The target is a rhodanese domain-containing protein from the 50 kb inversion clade.

Target sequence: MEGTEFHQDVVTVDVRAAKDLLGSAGYRYLDVRSVEEFNKSHVENAHNVPYMFITEAGRVKNPDFVAQVLAICKSEDHLVVACNSGGRSFRASVDLIDSGFKHIVNMGGGYSAWVDAGFAGNKPAEDLKTSCKFRP

Starting minibinder sequence: EEERRKREQIEAARKLSPEERLDAEDRAMDEMGKRYQQAKNREEARKVMEWMMEQFPFVSREIVMEFYRVRLRYLASQ

Here is the predicted structure of the unmutated complex.
């Protein structure tokens, strides 16, 4: 049984366009970074489903990624997919589109570009605690 | 000359923390995606693949091939 072929490019938008989609067009933010990255700092109201795990054998895709996204979203939902710098979220966007999601955009430059643009996010108090990681 | 540069890049990548290495790979993949979007046919996509392997030798060949295959599927659907 032939499933849906990949017929379209991943739509990538910059952080300003993504912010507009989140604010006025009802898009939800899907953060595909690791739980550790998410817990340090993330966009307010973002949902976290890691796309990759780091193992002793190296980095592996989360085999339950699409199922975990479907546990919190529907394929008709409008999603901005983001990682830290754009690479993982591009791959995640392909997987979601191939699985039948209809309204996926990838945020180019990722959370790093979001912060660099000066957009307000909900930063846990742990941000100050990370300075202890870089000081003995 | 070019082999020395590649070895130096691989060695520099080994010194990165796991988080820094993941981010460096993500940045390289972001650049790779931009270049693939400009590839209008199979030959141009192959040249992007080869360019990526030369410029970012610390990125696994499996990842580079994944993006290449995605672009080829798109081109075949045109």
């Amino acid at each position: 049984m032939e499933g849906t072929e990949f017929h379209q490019d991943v739509v990538t938008v910059d952080v300003r366009a993504a912010k507009d989609l989140l604010g006025s067009a009802g898009y939800r933010y899907l953060d595909v970074r690791s739980v550790e990255e998410f817990n340090k700092s993330h966009v307010e109201n973002a949902h976290n489903v890691p796309y990759m795990f780091i193992t002793e054998a190296g980095r592996v895709k989360n085999p339950d990624f699409v199922a975990q996204v479907l546990a919190i979203c529907k394929s008709e939902d409008h999603l901005v997919v983001a990682c830290n710098s754009g690479g993982r979220s591009f791959r995640a966007s392909v997987d979601l589109i191939d699985s039948g999601f209809k309204h996926i955009v990838n945020m180019g430059g990722g959370y790093s570009a979001w912060v660099d643009a000066g957009f307000a996010g909900n930063k846990p108090a742990e941000d100050l605690k990370t300075s202890c990681k870089f000081r003995p | 000359e070019e082999e020395r540069r590649k070895r130096e890049q691989i060695e520099a990548a080994r010194k990165l923390s796991p988080e820094e290495r993941l981010d460096a790979e993500d940045r390289a993949m972001d650049e790779m995606g931009k270049r693939y979007q400009q590839a209008k046919n199979r030959e141009e996509a192959r040249k992007v693949m080869e360019w990526m392997m030369e410029q970012f030798p610390f990125v696994s060949r499996e990842i580079v091939m994944e993006f290449y295959r995605v672009r080829l599927r798109y081109l075949a659907s045109q």

All structures and binding outcomes below are computed predictions, not measurements.

## Candidate 1: M29Y/G33S/K47R

The starting design serves as the first reference. Its M29, in helix 2, rests against target G87, while its G33 and K47 make no stable contact. This variant has lower predicted affinity than the reference. The model cannot place it reliably on the target, so no contact explains the loss and no single change can be blamed.

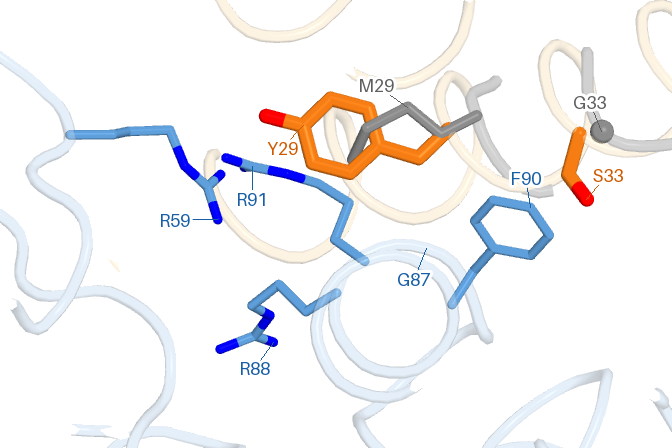
M29Y and G33S are shown near target G87, R88, F90 and R91, with old side chains gray, new ones orange and target residues blue. These views use one predicted model apiece and draw its polar contacts as dashes; the description keeps to bonds found in a majority of the models.

## Candidate 2: A12E/L22E

Binder A12, in helix 1, has no steady partner, whereas L22, in helix 2, lies against target R59 and R88. The pair gives a worse predicted binder, with no dependable bound structure. Glutamate might seem a natural match for arginines, but the site may need leucine's nonpolar surface more than a charge.

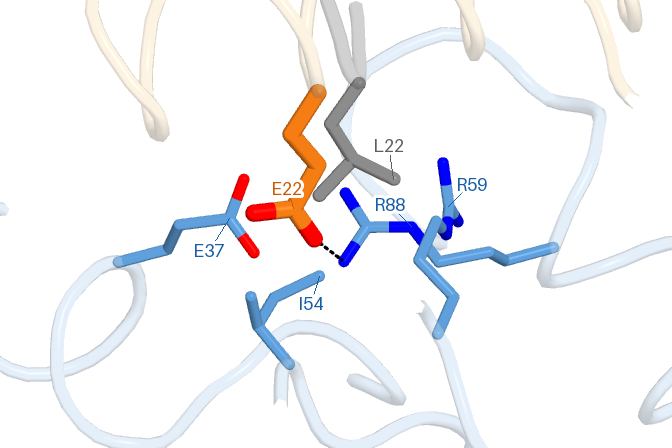
L22E is shown with target E37, I54, R59 and R88.

## Candidate 3: E19L/A24V

Neither E19 nor A24, both in binder helix 2, touches the target consistently. With these changes, contact with the target is expected to strengthen, and the candidate becomes the reference. L19 now meets target E37 and I54, and binder D26 and R27 settle against target S85. V24 finds no partner, so the leucine is the likelier contributor, although it is not tested alone.

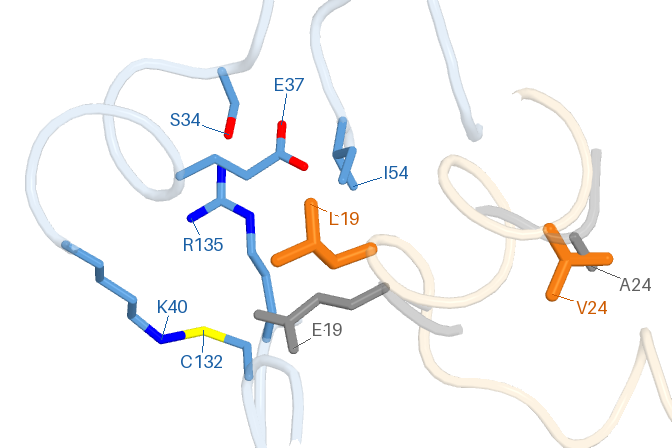
E19L and A24V are shown with target E37, K40, I54 and R135.

## Candidate 4: E20Y/E66D

Binder E20 only grazes target T130. E66, in helix 4, forms a salt bridge with target R91 but sits near the like charge of target D95. According to the model, these changes probably impair recognition, and they are dropped. No reliable complex emerges. The shorter aspartate may reach R91 poorly, though the tyrosine could also be responsible.

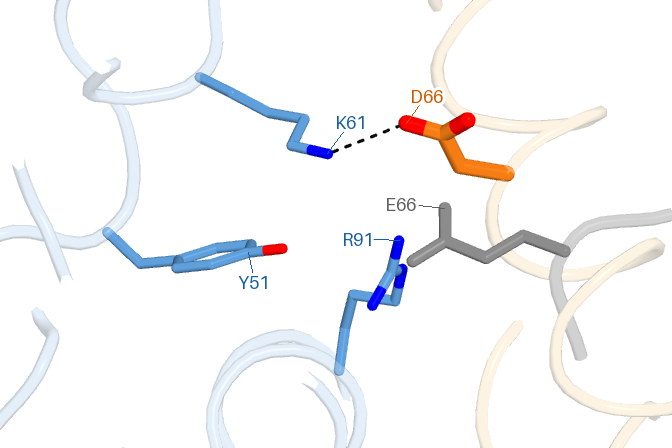
E66D is shown with target Y51, K61 and R91.

## Candidate 5: D30H

Binder D30, in helix 2, touches target S85 and G86 and hydrogen-bonds to the backbone of target G109. As a result of D30H, predicted affinity is gained, and the reference is updated. Histidine retains the S85 and G86 contacts and trades the hydrogen bond for packing against target G108. Binder D26 also gains a bond to the backbone of target N84. Glycines leave their backbone exposed, and a flat ring plausibly covers it better than a small carboxylate.

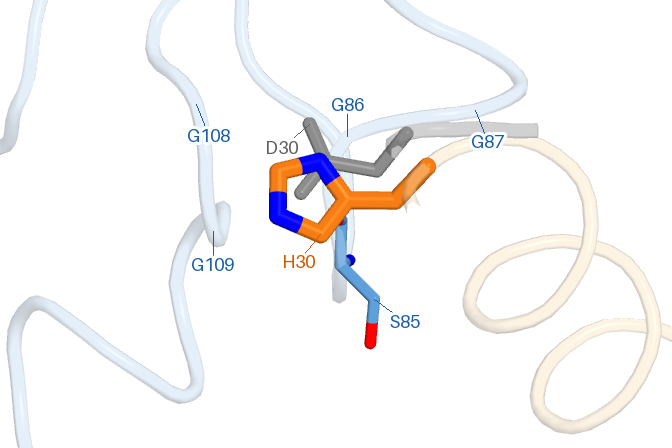
D30H is shown with target S85, G86, G108 and G109.

## Candidate 6: F67D

Binder F67, in helix 4, leans on target F90 and R91. F67D makes modelled binding weaker, so phenylalanine stays. Aspartate forms a salt bridge with R91, but the F90 contact disappears and the binder shifts, costing its D26 the bond to target N84. A new charge pair apparently cannot repay the lost aromatic packing.

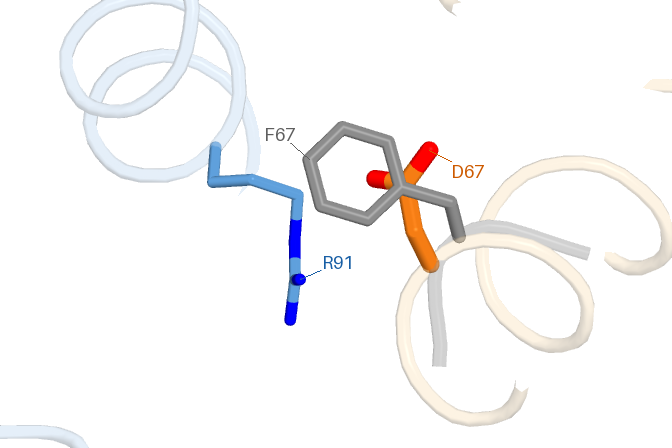
F67D is shown with target R91, the old binder laid onto the new pose.

## Candidate 7: M29E

Binder M29, which touches target G87, now changes alone. Predicted affinity is similar to that of the reference, which is retained. Glutamate still lies against G87, suggesting that another flexible, unbranched side chain can supply this contact.

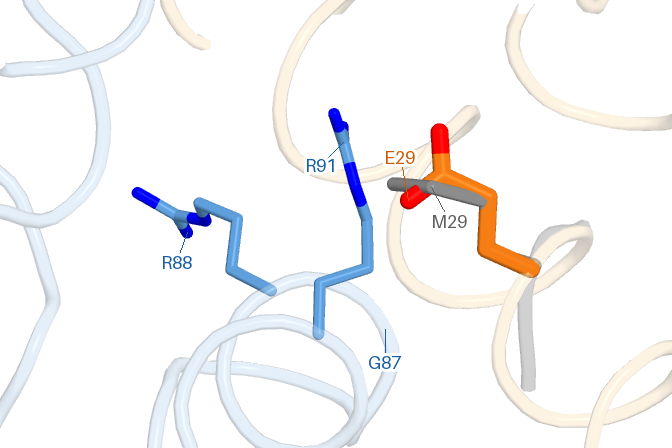
M29E is shown with target G87, R88 and R91.

## Candidate 8: L19V/D23N/D26E

Binder L19 contacts target E36, E37 and I54, and D23 hydrogen-bonds to target N84. Binder D26 bonds to the backbone of target N84, S85 and R88 and pairs with the charge of R88. The prediction is a worse binder, which is discarded. V19 reaches only I54, while N23 and E26 preserve the polar contacts. Valine's shorter reach or glutamate's extra length could each account for the decline.

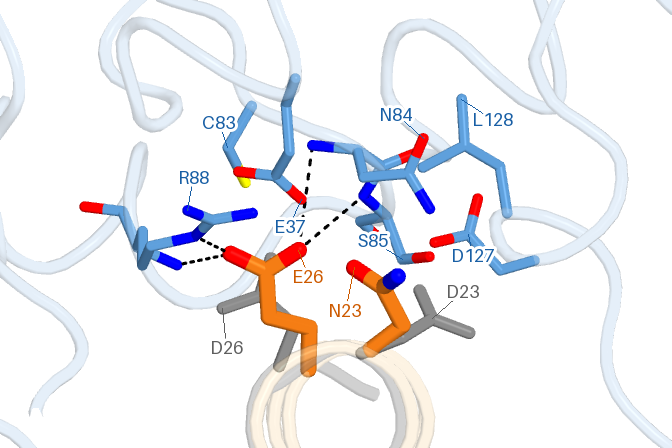
D26E and D23N are shown with target E37, C83, N84, S85 and R88.

## Candidate 9: D23Q

Binder D23, in helix 2, has target N84 as its hydrogen-bond partner. When D23Q is applied, the modelled interaction strengthens greatly, giving a new reference. Glutamine hydrogen-bonds to target E37 and lies against both E37 and N84. Nearby, binder L22 gains contact with target M52, D26 with the backbone of target G87, and M29 with target R88. A longer, neutral amide probably suits the acidic E37 better than another negative charge does.

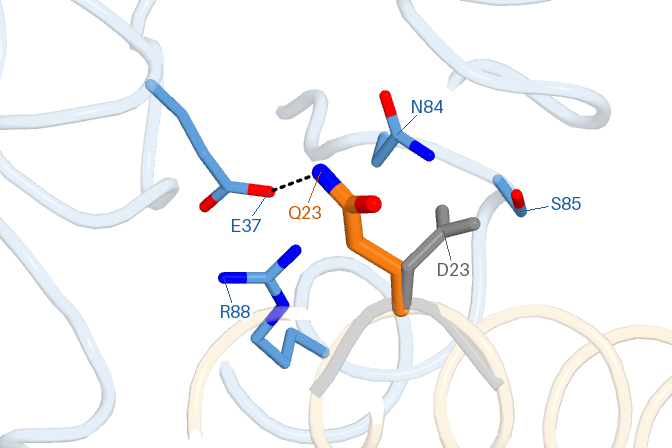
D23Q is shown with target E37, N84, S85 and R88.

## Candidate 10: Y36Q/Q55N

Binder Y36, in helix 2, and Q55, in helix 3, have no lasting contact with the target. By the model's estimate, the changes probably leave recognition intact, and they are not carried forward. Neither new residue engages the target. Binder A12, A13 and L16 come against target F134, without evident benefit.

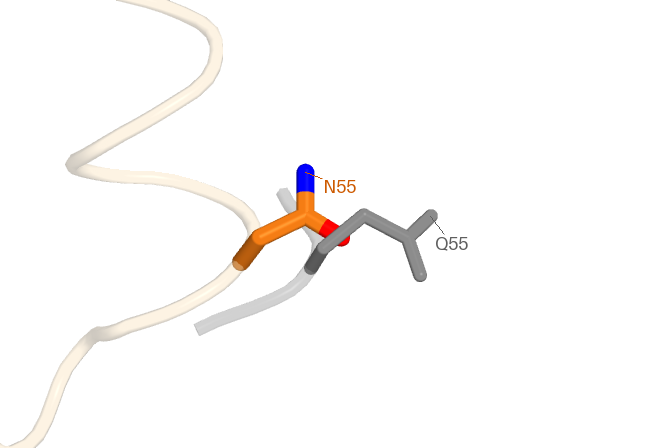
Q55N is shown, with no target residue near enough to draw.

## Candidate 11: D26S/H30W/R73Y

Binder D26 bonds to the target backbone from N84 through R88 and forms a salt bridge with R88. H30 covers target S85, G86 and G108, while R73 touches target H7 and pairs with target D98. With these changes, much predicted affinity is lost, and the reference stands. The variant has no trustworthy placement. Removing the aspartate's network is a plausible cause, but tryptophan's bulk and the loss of arginine may contribute.

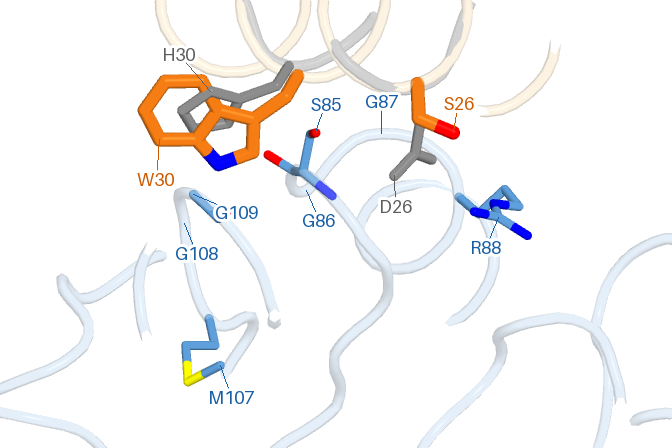
D26S and H30W are shown with target S85, G86, R88 and G108, the variant laid onto the earlier design's pose.

## Candidate 12: D26E

Binder D26, held against target residues C83 to R88, is now the only residue changed. D26E makes predicted binding far weaker and is rejected. Glutamate keeps the salt bridge and the backbone bonds to target N84 and S85, but loses those to G86, G87 and R88. The charge is the same, so the extra methylene group probably spoils the fit to the backbone.

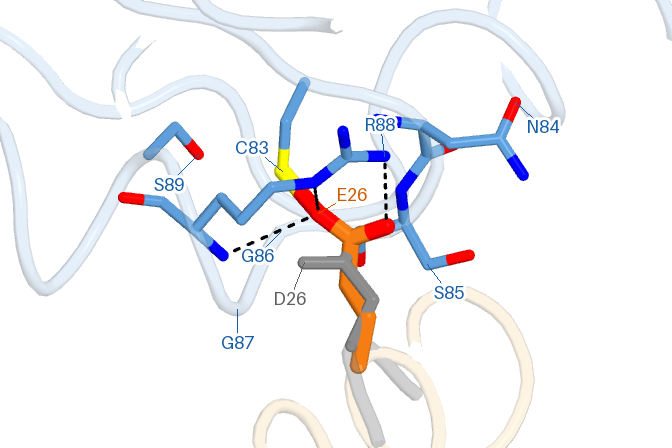
D26E is shown with target residues C83 to S89.

## Candidate 13: I63T/F67Y/R73N

In binder helix 4, I63 touches target R91, F67 touches target F90 and R91, and R73 engages target H7 and D98. Computed affinity is far lower than for the reference, which stays. Tyrosine preserves the aromatic contacts, but T63 and N73 both lose hold of the target. Their lost packing and salt bridge may explain the drop, though the effects cannot be separated.

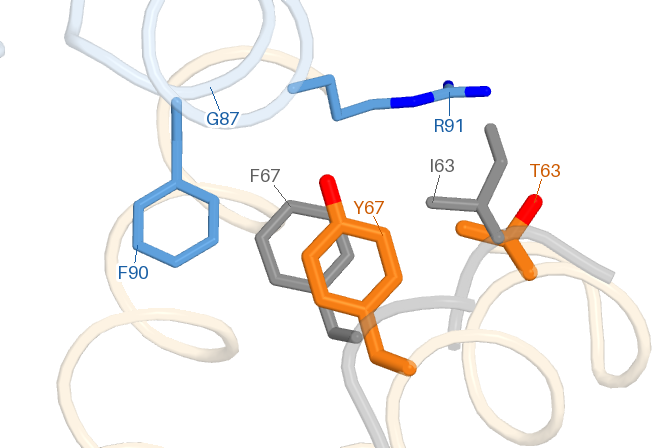
F67Y and I63T are shown with target G87, F90 and R91.

## Candidate 14: D26N

Binder D26 presents its carboxylate to the target's N84 to R88 backbone and R88 side chain, and asparagine offers an amide of nearly equal size. The result is a far worse predicted binder, with no reliable bound arrangement. Asparagine removes the charge and replaces an acceptor oxygen with a donor group. Together with D26E, this suggests that the site needs both the length and the charge of aspartate.

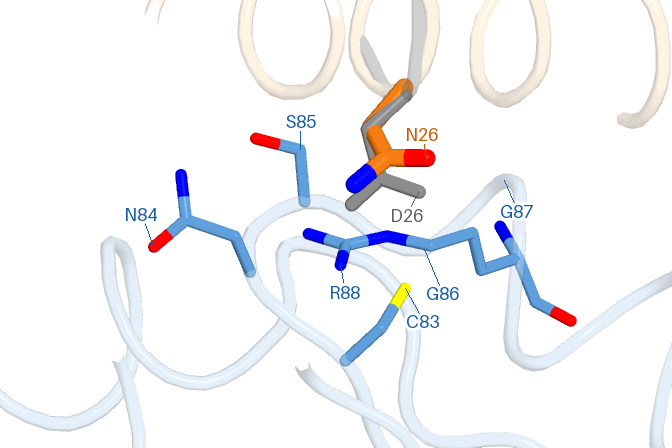
D26N is shown with target residues C83 to R88, the variant laid onto the earlier design's pose.

## Candidate 15: R27F/E66Q

Binder R27 rests on target S85, and E66 pairs with target R91. Once both are changed, contact with the target is expected to weaken, so neither change is kept. F27 moves to target S131 and R135, and Q66 holds R91 by a hydrogen bond instead of a salt bridge. Losing that charge pair may matter, but the phenylalanine is not ruled out.

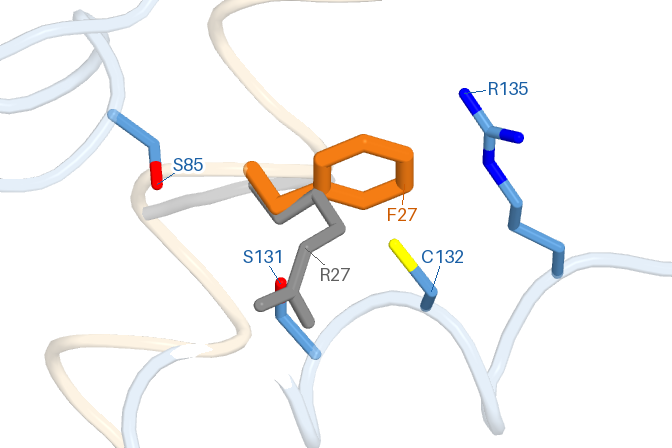
R27F is shown with target S85, S131, C132 and R135.

## Candidate 16: L22Q

Binder L22 nestles against target M52, I54 and R59. The model indicates that L22Q probably impairs recognition severely, and leucine is retained. Glutamine touches target R59 and R88 but leaves M52 and I54. These nonpolar strand residues appear to need a hydrophobic partner, which also fits the earlier result for A12E/L22E.

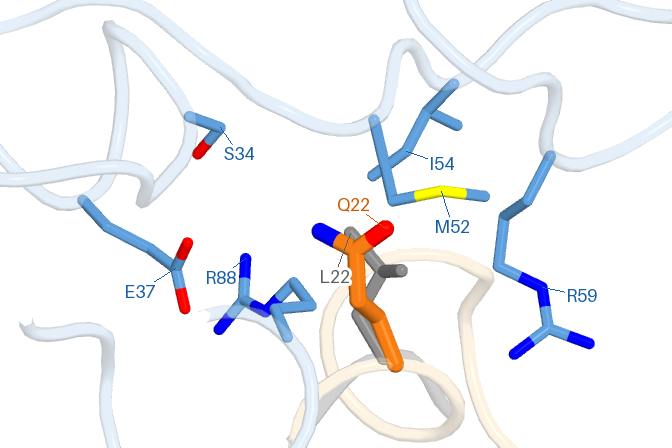
L22Q is shown with target M52, I54, R59 and R88.

## Candidate 17: E25Q

Binder E25, in helix 2, forms a salt bridge with target R59. Predicted affinity is lost through E25Q, and the reference is unchanged. Glutamine only brushes R59, and binder R21 also loses contact with it. Because the old and new side chains are similar in size, the missing charge is the likely cause.

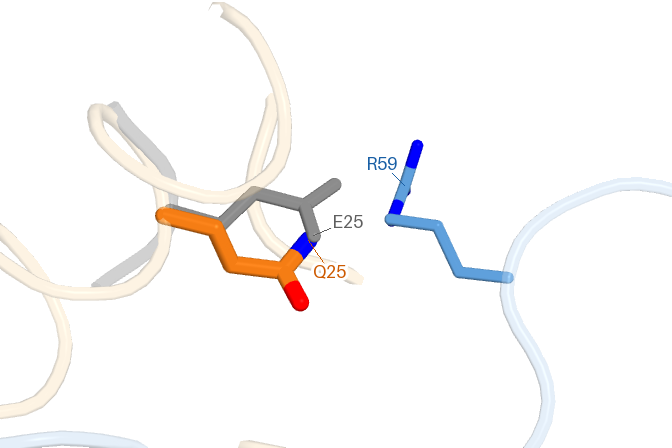
E25Q is shown with target R59.

## Candidate 18: R27M/H30F/G33V

Along binder helix 2, R27 touches target S85, H30 covers target S85, G86 and G108, and G33 has no steady partner. These changes make predicted binding stronger and are adopted. M27 meets target R135, F30 adds target T12 to the histidine's contacts, and V33 reaches target F90, as does binder V70. A broader nonpolar face probably helps, although no one change can take the credit.

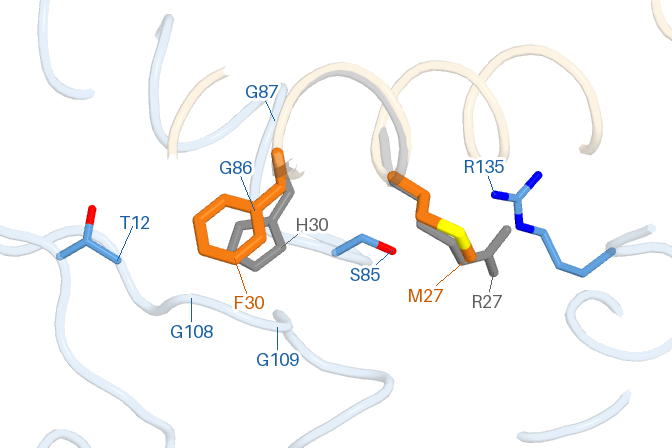
H30F and R27M are shown with target T12, S85, G86, G108 and R135.

## The resulting design

The best design overall is candidate 18, which carries E19L/D23Q/A24V/R27M/D30F/G33V relative to the start and is predicted to bind far better.

Final sequence: EEERRKREQIEAARKLSPLERLQVEDMAMFEMVKRYQQAKNREEARKVMEWMMEQFPFVSREIVMEFYRVRLRYLASQ

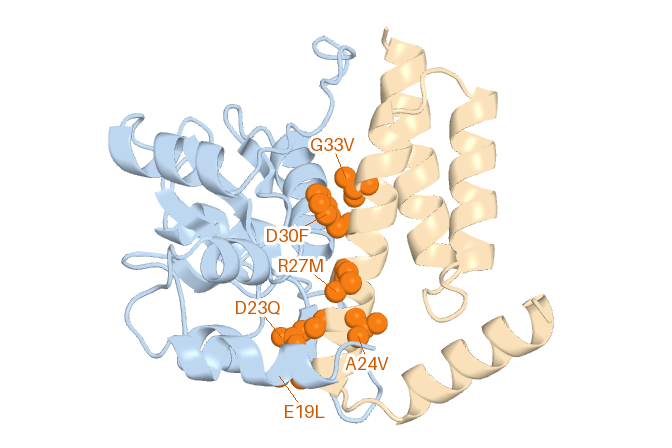
The whole final complex is shown with the target pale blue, the binder pale orange and side chains that differ from the start as orange spheres.

## What the target wants

The predictions favor an interface carried by binder helices 2 and 4 and anchored by aspartate at position 26, against the target's N84 to R88 segment. Around it, they favor leucine at 22 for target M52 and I54, glutamine at 23 for target E37, glutamate at 25 for target R59, and a histidine or phenylalanine ring at 30 over target G86 and G108. Nonpolar residues at 19, 27 and 33 also appear useful, though only as parts of combined changes.

On helix 4, the predictions favor phenylalanine at 67 against target F90 and R91. Less directly, they support keeping binder E66 and R73 paired with target R91 and D98. The changes to avoid are lengthening or neutralizing binder D26, neutralizing E25, and putting polar side chains at 22 or 67, even where a nearby target arginine seems to invite an acid.